The site on this sugar epimerase poses a mixed chemical problem: its strands expose nonpolar side chains, while lysines, arginines and a few acidic residues lie close by. A partner has to cover the greasy surface and also accommodate charges that would otherwise be in water. The binder here is a helical minibinder of 74 residues. Every structure and binding effect described below is computed, not measured.

Target sequence: MAHLISGDMIVDERGTVKFVNDFDFKNVKRFYQVENHARGYIRAWHGHKTEDKYVYVVSGSALVGVVDLKTEEIQKFILSAKKPRVLWVPANSANGFMSLEENTKVIFFSSHTLEESKKDDLRFPYDKWNIWNIDYY

Starting binder: SNYTRKELRGILAAMIELVEARVDKYPELRVYLDEMREWKRTGNFTAQDLKDDGDIILTYLRYKERQDARRENQ

The predicted pose of the binder on its target:
């Protein structure tokens, strides 16, 4: 259900341009950026019945989980600034991520305004679907 | 990169083998495995492409294999 939209990059004498030209902003109403304090920190699970999310890693790398809320089928994706890609997270999913590197920065694009998203916010404990393999006691 | 094309193809083959051994346990690596297999088939990749995929894969595996080792030692 969730899938990657591939991007690319160009390197020249001035630096690097990264792009995901197949990503289309027509369904996007807002975005926000997240940075955890350190690698290994987790933000999960954020569920939405009608909201689509799109995930892009600006720096570092992240393990991103997507759970179909109807079937509870779990998908996992490794996103990295070294390989520009946008992960589409469809409606009726829960999502979360774990930072795999220091200074990992992740942008989320959303199909909903903040006000709309607040009315469609389902939260679950991070370990309800424990793809993180972390046993903190 | 200082590697010849022959050396780069050798590194690519080694990375494919490493991921093939692990992709059943870590299916999230399959997209990288498929990409590297396409590179092997076409020859269409740079030293930087290989370094980038390698860095991503090894960063993830170091984390996951460290977690597995910790559980086995308990």
């Amino acid at each position: 259900m969730a899938h990657l939209i591939s991007g690319d990059m160009i390197v020249d004498e001035r630096g690097t341009v990264k792009f995901v030209n197949d990503f289309d902003f027509k369904n996007v109403k807002r975005f926000y950026q997240v940075e955890n304090h350190a690698r290994g920190y987790i933000r999960a699970w954020h569920g939405h019945k009608t909201e689509d999310k799109y995930v892009y890693v600006v720096s570092g790398s992240a393990l991103v989980g997507v759970v179909d809320l109807k079937t509870e089928e779990i998908q996992k994706f490794i996103l990295s600034a070294k390989k520009p890609r946008v992960l589409w997270v469809p409606a009726n999913s829960a999502n979360g991520f774990m930072s795999l590197e220091e200074n990992t920065k992740v942008i989320f694009f959303s199909s909903h305004t903040l006000e709309e998203s607040k009315k469609d916010d389902l939260r679950f404990p991070y370990d309800k679907w424990n793809i993180w393999n972390i046993d903190y006691y | 990169s200082n590697y010849t094309r022959k050396e780069l193809r050798g590194i690519l083959a080694a990375m494919i083998e490493l991921v093939e051994a692990r992709v059943d346990k870590y299916p999230e690596l399959r997209v990288y495995l498929d990409e590297m297999r396409e590179w092997k088939r076409t020859g269409n990749f740079t030293a930087q492409d290989l370094k980038d995929d390698g860095d991503i894969i090894l960063t993830y595996l170091r984390y996951k294999e460290r977690q597995d080792a910790r559980r086995e030692n308990q």

At the start, binder helix 2 lies against target L4, K76, I78, K83 and R85. Helix 3 runs from target K82 across L63, I78 and L100 to the loop around W132. All changes are to the binder, and the starting sequence is the first running best.

## Design 1: R71K

If R71K is engineered into this binder, the target is predicted to find it much the same partner. On helix 3, R71 only grazes target N133 and I134, whereas lysine hydrogen-bonds to N133. Binder Q67 and R70 reach target D135 and binder V31 leaves target L4, with no net benefit. The change is not kept.

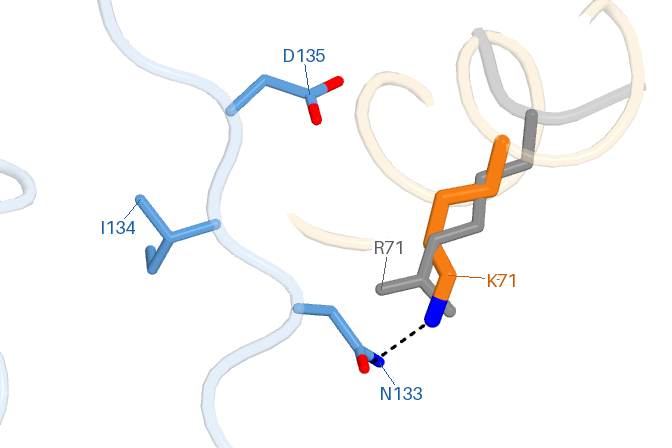
R71K beside target N133, I134 and D135, with the old side chain gray, the new one orange and target residues blue. Here and below, any dashes link polar atoms that lie close in one sampled model; the description keeps to bonds found in a majority of the models.

## Design 2: I56T

With I56T, the binder's predicted hold on the target loosens sharply. I56, on helix 3, rests against target S80 and K82. The variant cannot be placed reliably, so the reason is an inference: smaller, more polar threonine probably suits this packing site poorly. Isoleucine stays.

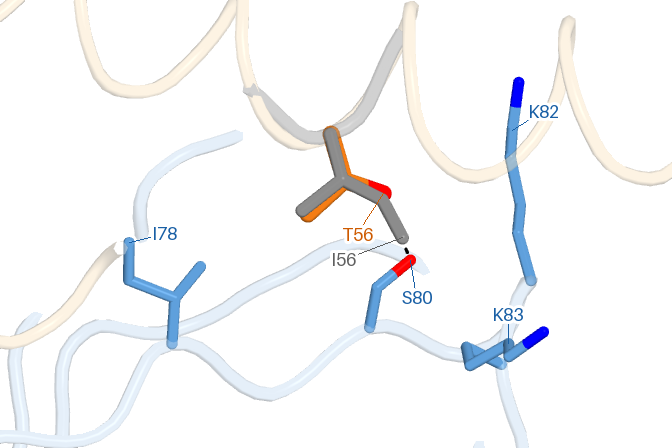
I56T with target I78, S80, K82 and K83.

## Design 3: E28W+I56Y

Our model suggests that E28W+I56Y severely hinders recognition of the target. E28, on helix 2, lies against target K76 and I78 and forms a salt bridge with K76. Tryptophan cannot supply that charge, and tyrosine may crowd position 56, but no dependable complex emerges to show either effect. Both are dropped.

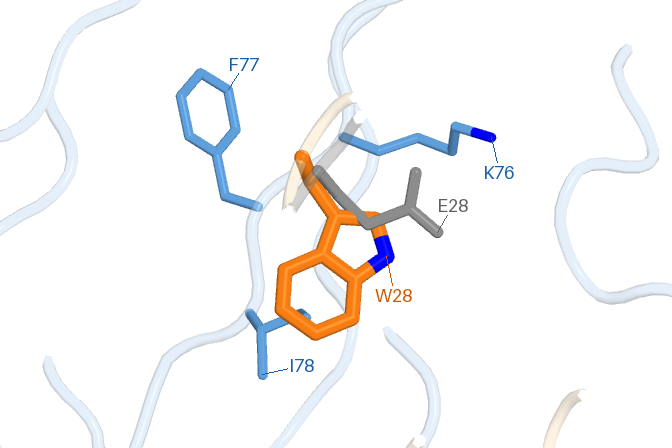
E28W laid onto the earlier design's pose, near target K76, F77 and I78.

## Design 4: I56V+T59S

Due to I56V+T59S, the modelled interaction is badly undermined. Each change trims a carbon from a packing side chain, I56 at target S80 and K82, and T59 at target E101. Lost packing is a plausible cause, though the variant's placement is uncertain and the changes are not separated. Neither is kept.

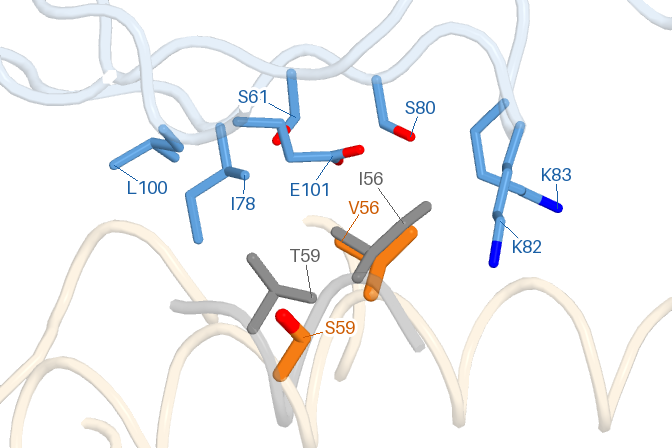
I56V+T59S among target residues including S80, K82, L100 and E101.

## Design 5: L29M+D49E

Benchmarked against the running best, the L29M+D49E variant ranks about equally for predicted binding. On helix 2, methionine only brushes target I78 where leucine sat against it, while binder Y32 gains contact with target K83. Position 49 has no lasting contact with either acid in place. The running best stands.

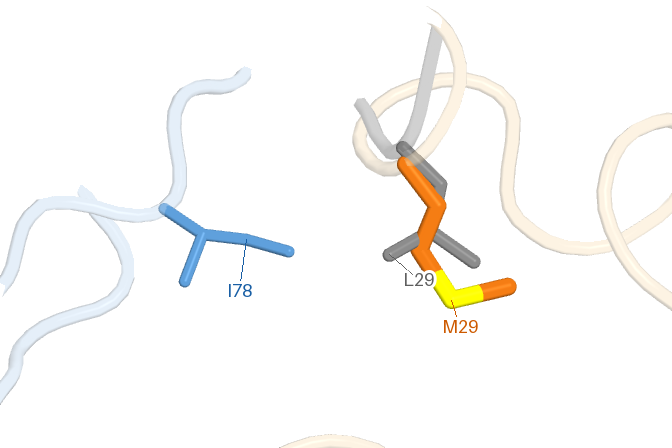
L29M next to target I78.

## Design 6: E28Q

If E28Q is introduced, the target is expected to find the binder a far looser partner. Glutamine touches target L63, K76, F77 and I78, but the salt bridge to K76 is gone, as is the hydrogen bond from binder K64 to the target I131 backbone. Since the two side chains are nearly the same size, charge seems to matter more here than broader contact. E28 stays.

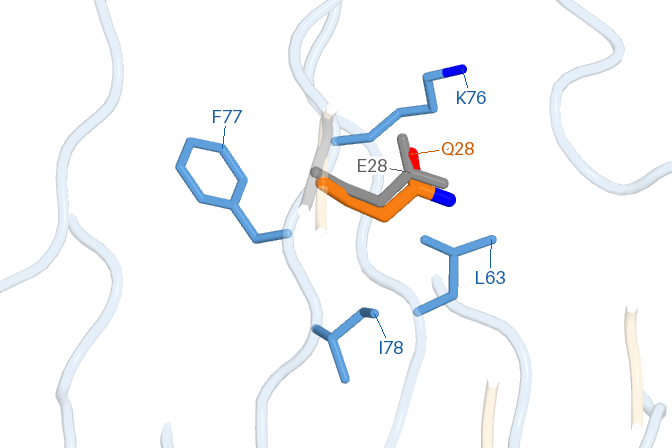
E28Q with target L63, K76, F77 and I78.

## Design 7: D52N+Y60W

With D52N+Y60W, the computed hold on the target loosens. Both helix 3 positions keep their neighbors, target K82 for residue 52 and target L63, I78 and L100 for residue 60, but binder K64 loses its bond to target I131. Removing an acid beside a lysine or enlarging the ring could be responsible. The pair is dropped.

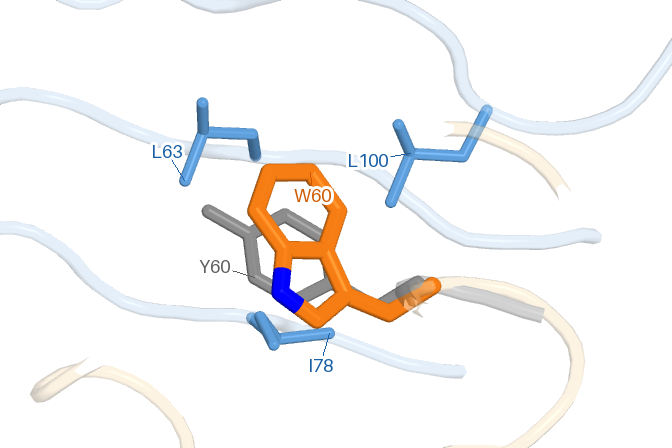
Y60W against target L63, I78 and L100.

## Design 8: E28M

Modelling suggests that E28M greatly hinders recognition of the target. No trustworthy bound arrangement is found. Methionine could in principle cover target I78 but cannot pair with the charge of K76, which again points to a need for the acid. The change is discarded.

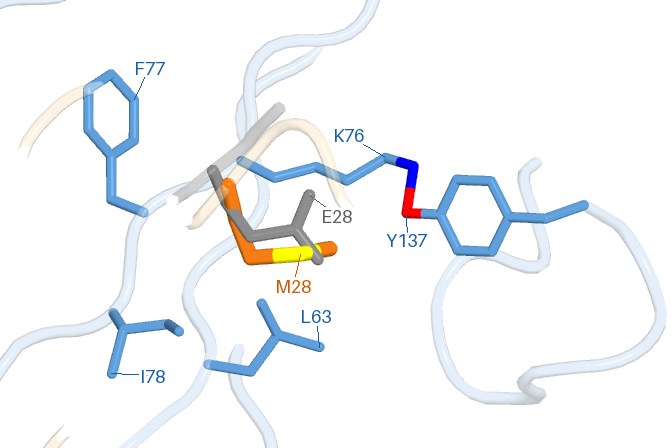
E28M with target L63, K76, F77, I78 and Y137.

## Design 9: R71D

After R71D, the predicted interaction is essentially undisturbed. Aspartate gives up arginine's faint contact with target N133 and I134. Tolerance of a charge reversal suggests that this position contributes little in this binder. R71 remains.

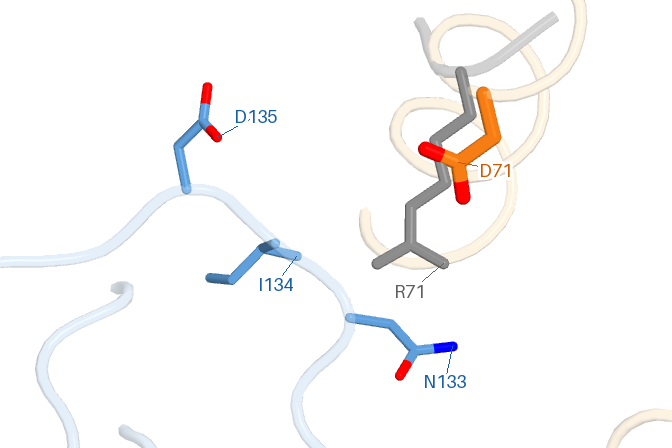
R71D near target N133, I134 and D135.

## Design 10: K64M

Set against the running best, the K64M variant ranks higher for predicted binding. On helix 3, lysine's hydrogen bond to the target I131 backbone gives way to packing and a backbone hydrogen bond with N133. Binder D68 also bonds to N133, and binder Y32 meets target K83. An uncharged, flexible chain may settle more easily against this loop. K64M is carried forward.

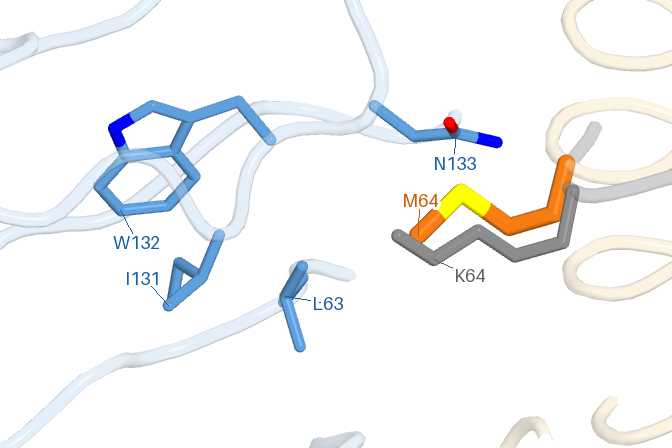
K64M with target L63, I131, W132 and N133.

## Design 11: E28Q+I56Q

If E28Q+I56Q is built into the new running best, the target is predicted to find it a much looser partner. The variant has no convincing placement. E28Q was already costly alone, and a polar amide at position 56 may further disturb packing against target S80 and K82. Neither is kept.

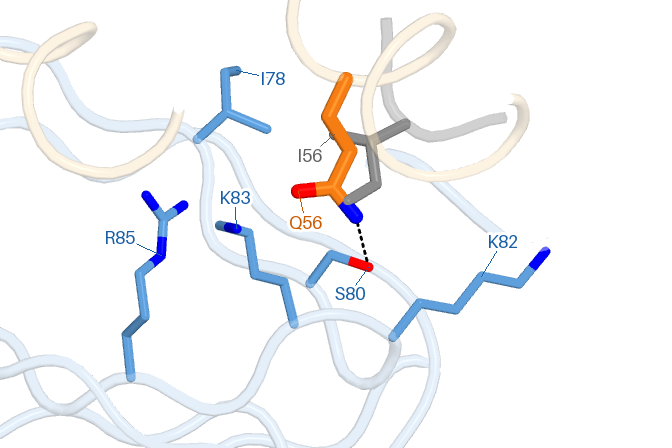
I56Q with target I78, S80, K82, K83 and R85.

## Design 12: E28L+E35Y

With E28L+E35Y, the modelled hold loosens drastically. The changes remove the helix 2 acids that pair with target K76 and K83, respectively. Lost charge pairing is the likely cause, but the new contacts are uncertain and the share due to E35Y is unknown. Both glutamates stay.

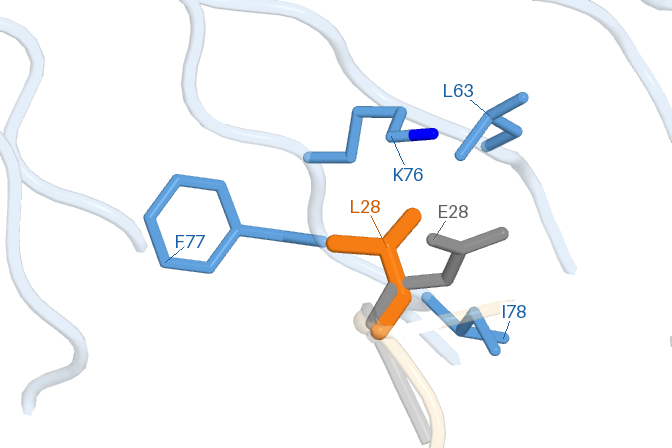
E28L laid onto the earlier design's pose, beside target L63, K76, F77 and I78.

## Design 13: Y60R

Our model suggests that Y60R strongly hinders recognition. Tyrosine covers target L63, I78 and L100, and arginine would presumably bring a charge onto this nonpolar patch, though no reliable structure confirms it. The change is dropped.

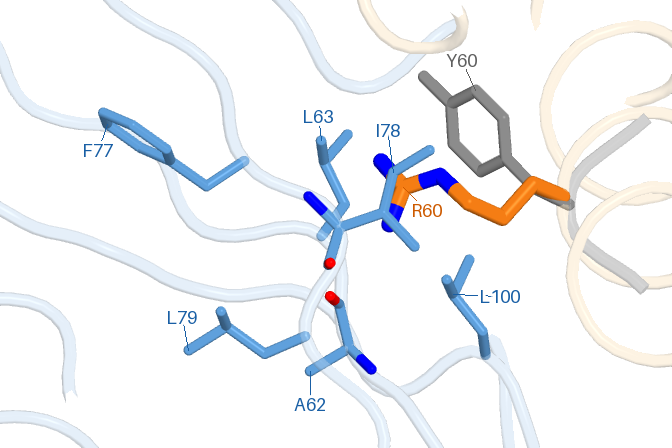
Y60R laid onto the earlier design's pose, with target residues including L63, I78 and L100.

## Design 14: I56V+D68E

Under I56V+D68E, the computed interaction is largely undisturbed. Valine keeps contact with target S80 but not K82, and E68 merely skims target N133, to which D68 was hydrogen-bonded. Binder Y32 trades contact with target K83 for a hydrogen bond to R85. Valine is therefore tolerable in this setting, and the contrast with design 4 could reflect T59S there, or M64 or E68 here. The pair is not adopted.

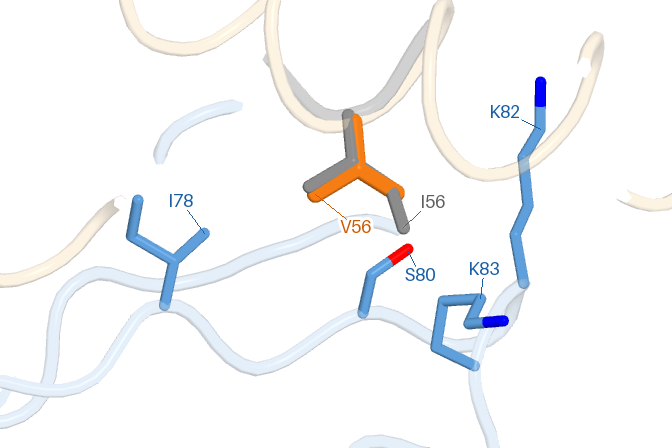
I56V with target I78, S80, K82 and K83.

## Design 15: L29W+I56Q

Compared with the running best, the L29W+I56Q variant ranks far lower for predicted binding. Its bound position is unresolved. Tryptophan may be too bulky where L29 meets target I78, and glutamine too polar for position 56, but neither is tested alone. Both are discarded.

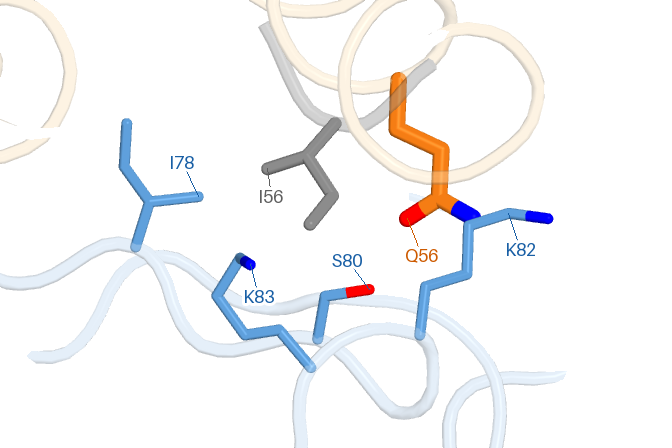
I56Q laid onto the earlier design's pose, near target I78, S80, K82 and K83.

## Design 16: Y60F+R66E

If Y60F+R66E is engineered in, the target is expected to find the binder a tighter partner. Phenylalanine covers target L63, I78 and L100 as tyrosine did. Further along helix 3, R66 sat near the like charge of target R39, and glutamate makes a salt bridge there instead. Binder E28, T59 and Y63 gain contact with target L63, L100 and R39, respectively. Turning repulsion into attraction is an appealing explanation, but losing the hydroxyl may also help. Both changes are carried forward.

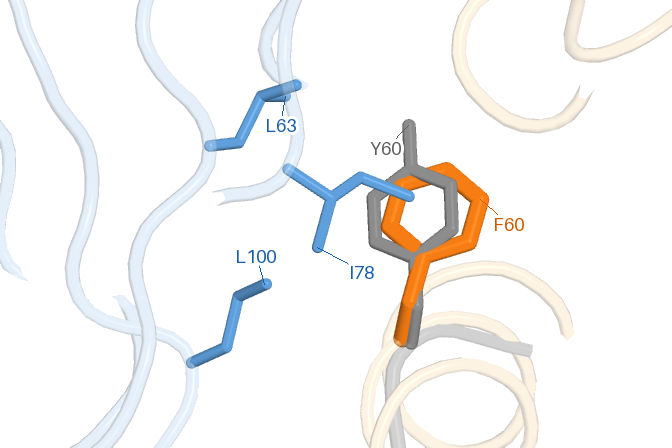
Y60F against target L63, I78 and L100.

## Design 17: V31E+R37K

With V31E+R37K, the predicted hold on the target tightens. On helix 2, position 31 exchanges packing against target L4 for a salt bridge with R85, and binder R71 gains a hydrogen bond to the target N133 backbone. Position 37 has no stable contact before or after, so the new bridge is a plausible cause, although the changes are not tested apart. Both are kept.

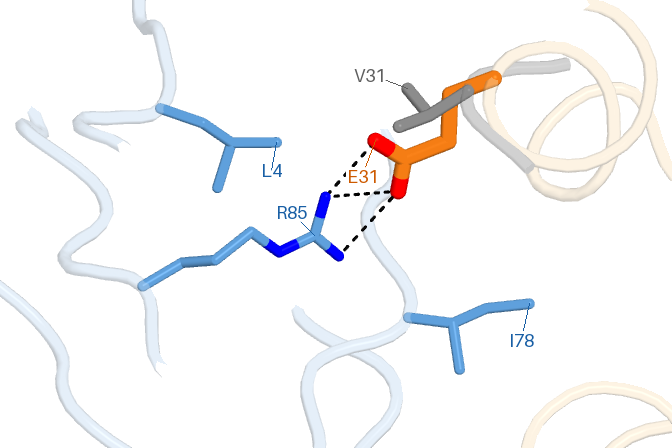
V31E with target L4, I78 and R85.

## What the target wants

The best design overall carries V31E+R37K+Y60F+K64M+R66E. It ranks far above the start for predicted binding, and its interface is modelled with confidence.

Final binder: SNYTRKELRGILAAMIELVEARVDKYPELREYLDEMKEWKRTGNFTAQDLKDDGDIILTFLRYMEEQDARRENQ

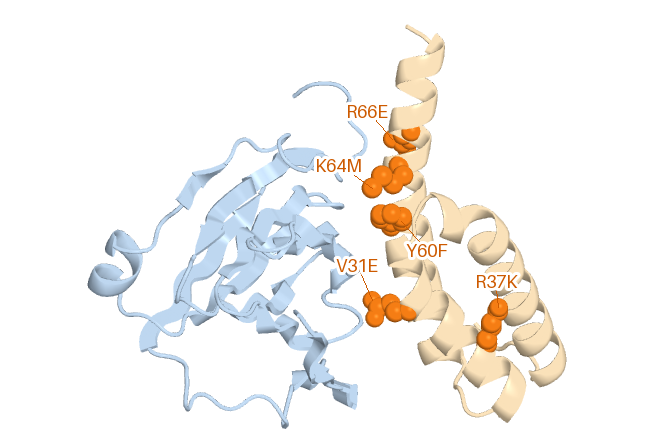
The whole final complex, with the target pale blue, the binder pale orange and side chains that differ from the start as orange spheres.

The predictions favor a nonpolar center flanked by acids that answer the target's basic residues. The clearest case is binder E28 opposite target K76, where every variant with an uncharged replacement fares far worse. Binder E31, E35, D53, D55 and E66 extend this pattern to target R85, K83, K82 and R39, though their separate contributions are untested.

In the center, the predictions favor phenylalanine or tyrosine at binder position 60, over target I78 and L100, and a compact aliphatic residue at 56, with isoleucine the safest choice. Methionine is preferred to lysine at 64, beside target N133. Binder Y32 and Y63, never varied, combine packing with hydrogen bonds to the target backbone at I78 and W132.

The changes tried at binder positions 49 and 71 make little predicted difference. The things to avoid are neutralizing E28, putting a polar side chain at 56 and replacing the ring at 60 with arginine. Extra bulk at 29, 56 or 60 and a shorter side chain at 59 are also suspect, although that evidence comes only from paired changes.